Interviewer: The target is an acylphosphatase from Nitrospirota: MPQIESIHIYVSGKVQGVGYRDFTQRRAADLQLKGYARNLADGRVEIEVEGERAKIEELVQSLRQGPPRSKVTAVDISWGPSSNRFHAFSIRS

The starting binder is a nanobody, numbered sequentially: QVQLQESGGGLVQPGGSLRLSCSASGSISGIILTGWYRQALGKQRELVANIDSGGNIKYIDSVKGRFTISRDNAKNMVYLQMNSLKPEDTAVYFCNAIQRHPDNPGRSTEYWGQGTQVTVSS

How does it sit?

Designer: Every structure and binding effect here is computed rather than measured. CDR3 runs along a target strand, with binder Ser108, Glu110 and framework Trp112 pairing backbones with target Ile77, Val75 and Thr73. Binder Arg107 and Glu110 form salt bridges with target Asp76 and Arg64, while framework Gln39 hydrogen-bonds to the target's helical Gln65.

Interviewer: The first candidate puts methionine in place of Glu110 and arginine in place of Tyr111, which rests on target Ala74.

Designer: The pair is predicted to be strongly deleterious, and no reliable pose emerges. Losing the salt bridge while adding positive charge may be responsible.

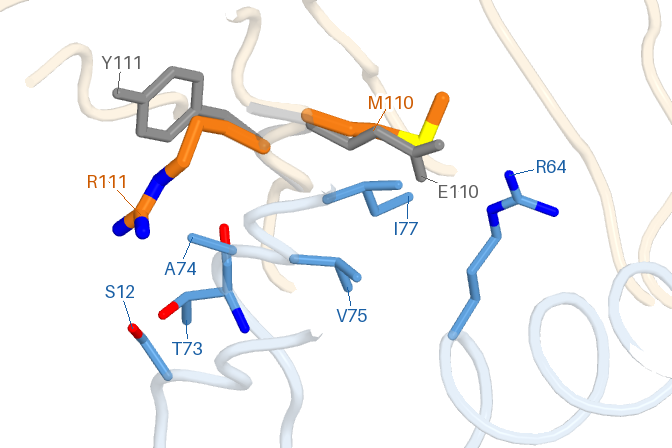
Met110 and Arg111 overlaid on the earlier pose near target Arg64 and Ala74, with old side chains gray, new ones orange and target residues blue. Dashes in these pictures mark polar contacts in a single prediction; a bond that most other predictions lack is treated as absent in the text.

Interviewer: What about tryptophan in place of both Arg107, the partner of target Asp76, and Tyr111, against Ala74?

Designer: That is expected to hurt badly. The placement becomes uncertain, perhaps because Asp76 loses its charged partner, though neither substitution is isolated.

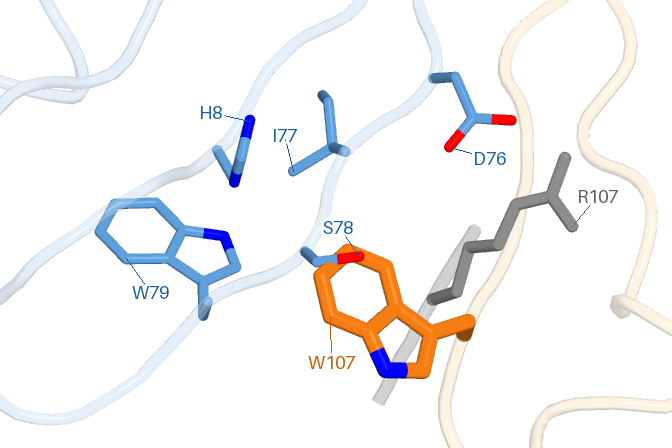
Trp107 overlaid on the earlier pose near target Asp76 and Ser78.

Interviewer: Binder Thr109 touches and hydrogen-bonds to target Asp76. And leucine in place of Thr109?

Designer: This alone is predicted to be highly deleterious, leaving no dependable pose. Leucine has no hydroxyl to offer the carboxylate, which probably matters.

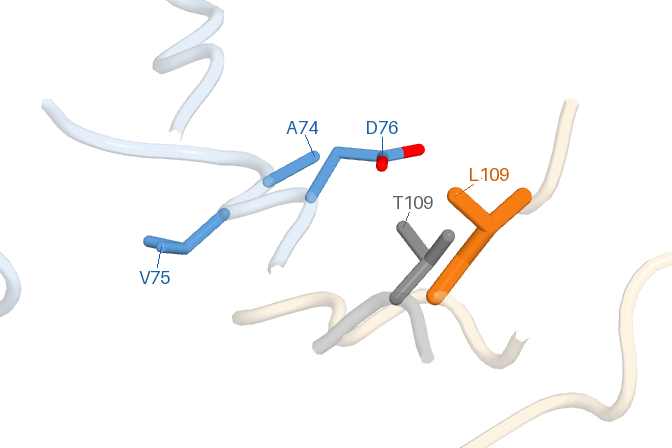
Leu109 overlaid on the earlier pose beside target Asp76.

Interviewer: Take tyrosine in place of Gly106, which grazes target Ile77, Ser78 and Trp79, and histidine in place of Arg107, the Asp76 partner.

Designer: Together they are predicted to be beneficial and become the running best. Tyr106 lies against Trp79 and pairs with its backbone, apparently extending the strand pairing. His107 still touches Asp76, with a hydrogen bond replacing the salt bridge.

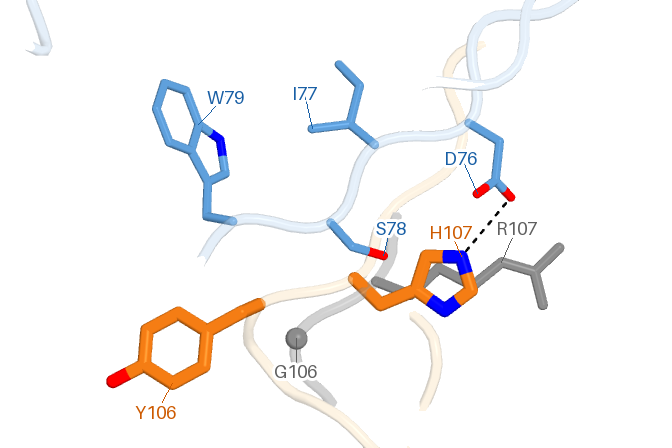
Tyr106 and His107 beside target Asp76 and Trp79.

Interviewer: How about isoleucine in place of Tyr106, proline in place of Thr109 and isoleucine in place of Tyr111? Those meet target Trp79, Asp76 and Ala74, respectively.

Designer: I expect that to hurt greatly, and the model finds no convincing arrangement. Aromatic surfaces and the threonine hydroxyl vanish together, and proline may distort the strand.

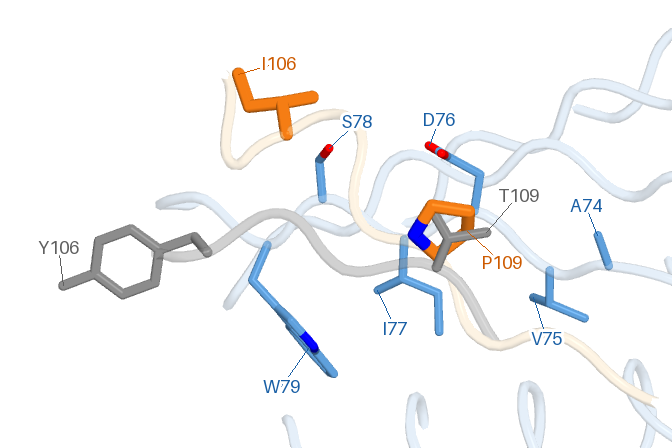
Ile106 and Pro109 overlaid on the earlier pose near target Trp79 and Asp76.

Interviewer: Consider threonine in place of Ile28, a CDR1 residue without lasting target contact, and tyrosine in place of Ser108, which pairs with target Ile77.

Designer: This candidate is expected to help, and both substitutions carry forward. Tyr108 keeps the backbone bond and adds packing on Ile77, while binder Glu110 settles against target Arg64. The ring is a plausible contributor, though Thr28, still making no steady contact, could act indirectly.

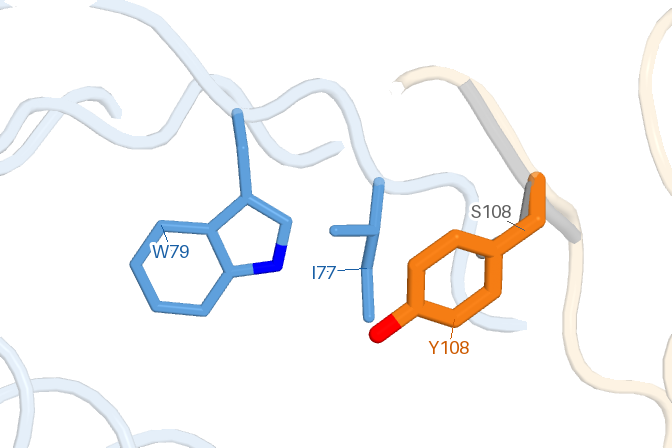
Tyr108 beside target Ile77 and Trp79.

Interviewer: And isoleucine in place of both Tyr108 and Tyr111, which cover target Ile77 and Ala74?

Designer: The predicted effect is severely deleterious, with no trustworthy pose. Branched side chains may cover this strand less well than flat rings.

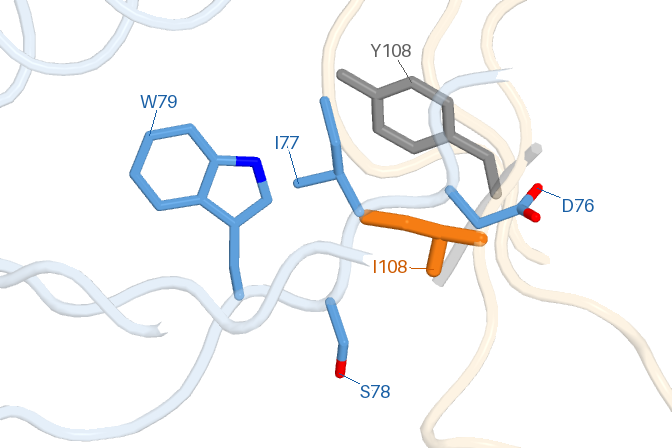
Ile108 near target Ile77 and Trp79.

Interviewer: What of arginine in place of His107, bonded to target Asp76, and lysine in place of Tyr108, against Ile77?

Designer: That is predicted to be neutral, so the running best stands. The salt bridge returns and Lys108 keeps the backbone bond, but packing on Ile77 disappears, as does binder Tyr106's on target Trp79. Gains and losses may cancel.

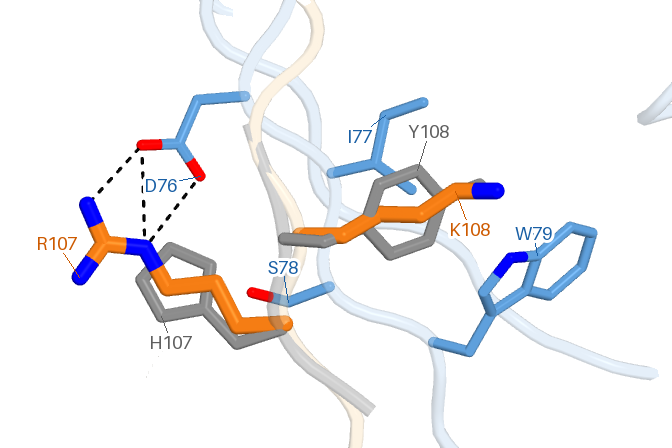
Arg107 and Lys108 near target Asp76 and Ile77.

Interviewer: Suppose we put asparagine in place of His107, again at target Asp76, and aspartate in place of Glu110, which holds Arg64 and Val75.

Designer: The combination is expected to hurt substantially. Asp110 preserves glutamate's contacts, but Asn107 turns to target Ser78 and the Trp79 backbone. Binder His101 picks up Asp76, and Tyr106 loses its hold on Trp79. That rearrangement may be the cost.

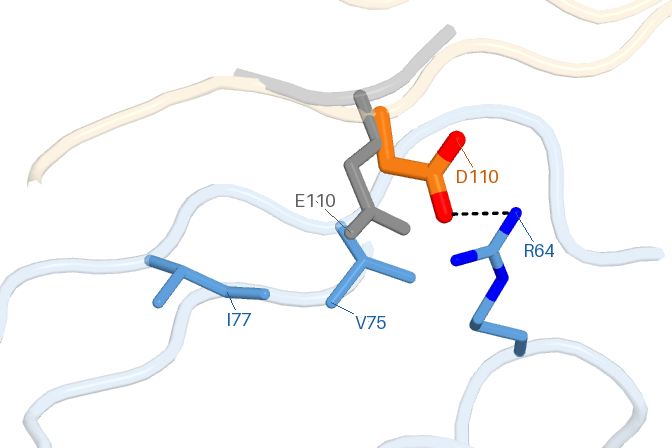
Asp110 near target Arg64, Val75 and Ile77.

Interviewer: Now asparagine in place of Gly30 and alanine in place of Leu33 in CDR1, with arginine in place of Pro102 in CDR3. None consistently touches the target.

Designer: The set is predicted to be beneficial and joins the running best. The new residues make no steady contact either. Framework Arg45 gains a backbone hydrogen bond to target Gln61, while binder His107 and Glu110 lose some packing. These contacts don't clearly explain the gain.

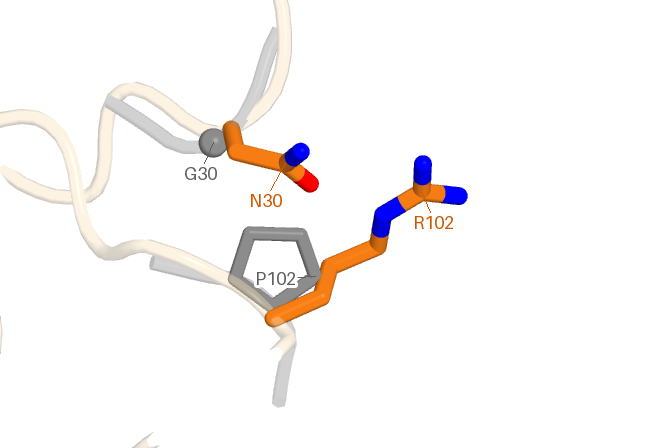
Asn30 and Arg102, with no target residue close enough to draw.

Interviewer: What about glycine in place of Tyr108, on target Ile77, and threonine in place of Glu110, the Arg64 partner?

Designer: Those are expected to hurt severely, and no pose is convincing. Ring packing and the salt bridge are both removed, and glycine may loosen the strand.

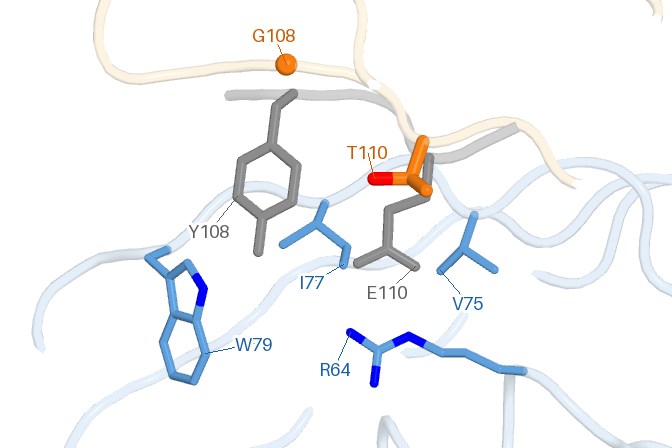
Gly108 and Thr110 overlaid on the earlier pose near target Ile77 and Arg64.

Interviewer: And just histidine in place of Tyr108, against target Ile77?

Designer: It is predicted to be deleterious. His108 retains the backbone bond and packing, and binder His107 regains packing on target Asp76, so the contacts give no obvious reason. A smaller, more polar ring may cover Ile77 less well.

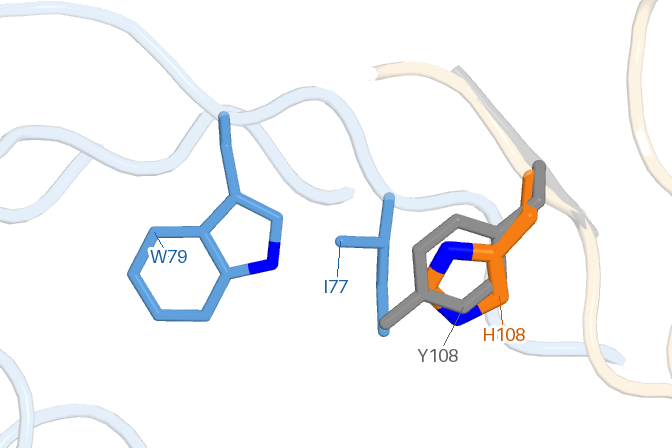
His108 beside target Ile77 and Trp79.

Interviewer: How does tryptophan in place of Tyr111, over target Ala74, fare by itself?

Designer: It is expected to help and is carried forward. Trp111 also rests on Ala74, whose tiny side chain plausibly leaves room for a broader ring. That casts suspicion on Trp107 in the earlier tryptophan pair, although the background differed.

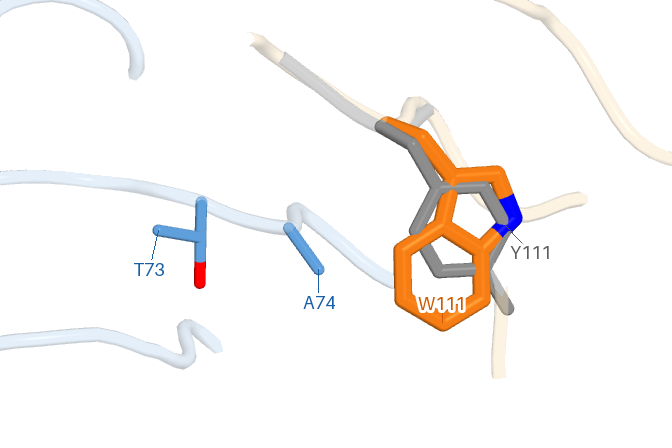
Trp111 beside target Thr73 and Ala74.

Interviewer: In the running best, Tyr108 now also touches and hydrogen-bonds to target Trp79, besides Ile77. What about phenylalanine in place of Tyr108?

Designer: The prediction is that it is deleterious. Phe108 holds Ile77 but loses Trp79. Since only the hydroxyl is missing, that group probably helps anchor the ring.

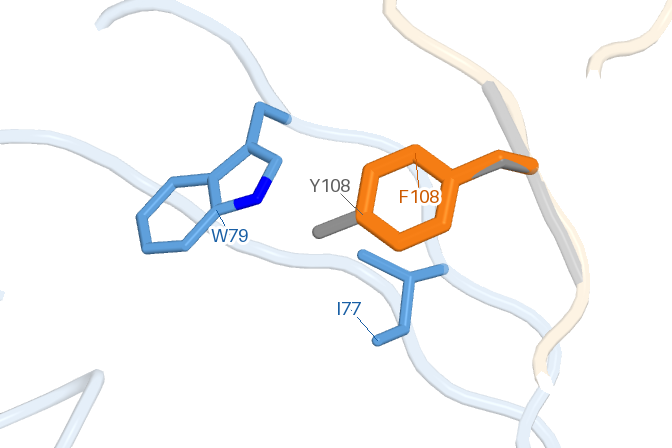
Phe108 beside target Ile77 and Trp79.

Interviewer: Take histidine in place of Tyr108, at target Ile77 and Trp79, with aspartate in place of Thr109, at Asp76.

Designer: This is predicted to be strongly deleterious, with the placement unresolved. Histidine was already unfavorable, and a carboxylate facing Asp76 likely adds repulsion.

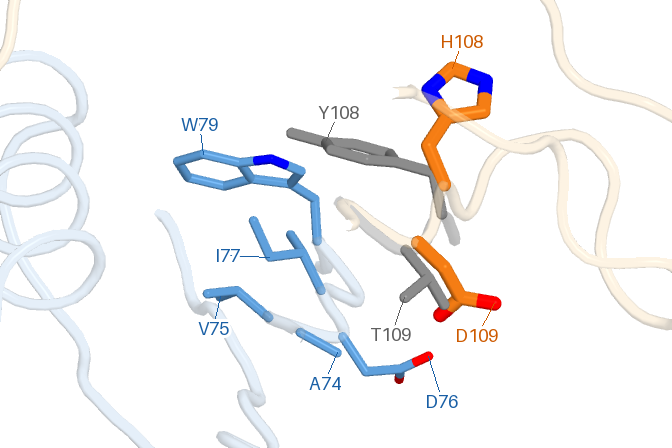
His108 and Asp109 overlaid on the earlier pose near target Ile77 and Asp76.

Interviewer: And phenylalanine in place of His101, which only brushes target Asp76, with glycine in place of Thr109, bonded to it?

Designer: A large loss is expected. Phe101 remains peripheral, and Gly109 merely skims target Val75 and Asp76. The missing threonine contact is the likelier cause, though it isn't isolated here.

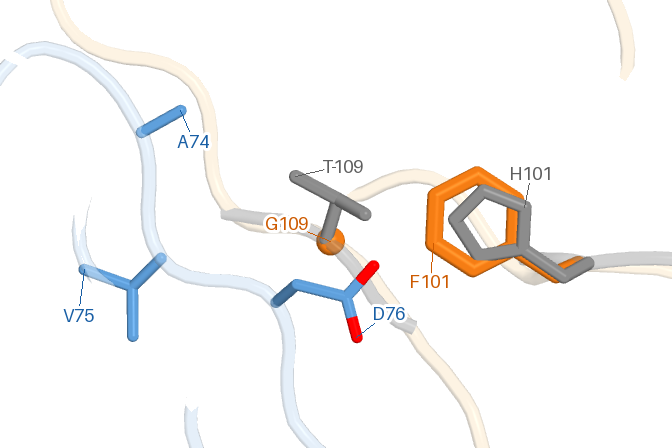
Phe101 and Gly109 near target Val75 and Asp76.

Interviewer: What about tyrosine in place of Thr109, offering target Asp76 a different hydroxyl?

Designer: That is expected to hurt considerably. Tyr109 lies against Asp76 without hydrogen-bonding, and binder His107 gains contact with target Ser78. The hydroxyl apparently needs to sit close to the backbone, as threonine's does.

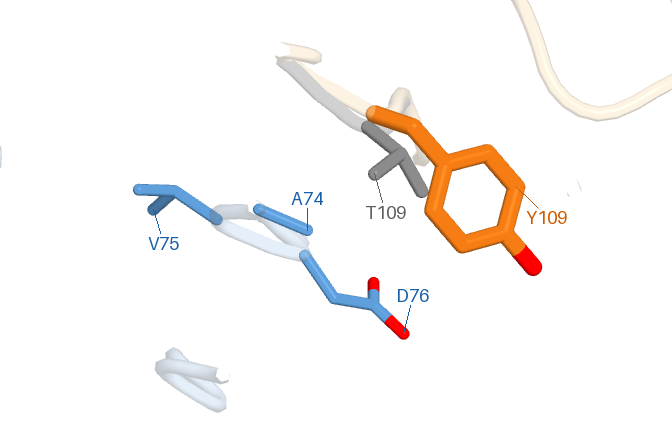
Tyr109 near target Ala74, Val75 and Asp76.

Interviewer: Which design is best overall?

Designer: The one carrying Thr28, Asn30, Ala33, Arg102, Tyr106, His107, Tyr108 and Trp111. It is predicted to bind far better than the start, with a confidently modelled interface: QVQLQESGGGLVQPGGSLRLSCSASGSTSNIIATGWYRQALGKQRELVANIDSGGNIKYIDSVKGRFTISRDNAKNMVYLQMNSLKPEDTAVYFCNAIQRHRDNPYHYTEWWGQGTQVTVSS

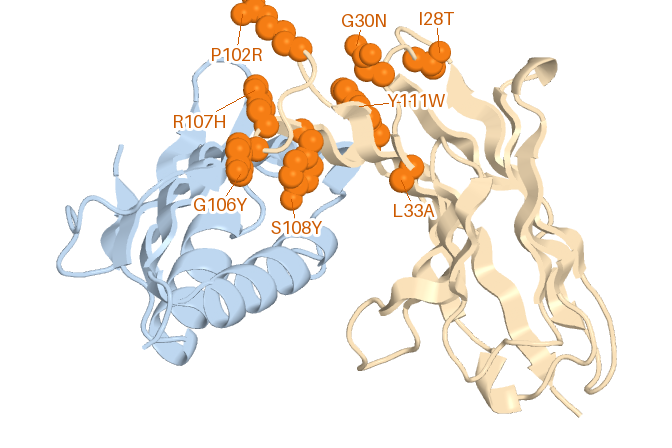
The final complex, with the target pale blue, the binder pale orange and changed side chains as orange spheres.

Interviewer: So what does this target want from a binder?

Designer: The predictions favor backbone pairing along the target strand from Thr73 to Trp79, through binder positions 106, 108, 110 and 112, with framework Gln39, Gln44 and Arg45 meeting target Gln65 and Gln61. They favor aromatic cover: Tyr106 on target Trp79, Tyr108 on Ile77 and Trp79, and Trp111 on Ala74. Target Asp76 suits threonine at binder position 109 and histidine or arginine at 107, while target Arg64 suits glutamate at 110, although that position only changed alongside others.

Above all, the predictions argue against replacing Thr109, since every candidate doing so fares far worse. They also disfavor histidine or phenylalanine at 108 and combinations that strip away the rings or the salt bridge to Arg64.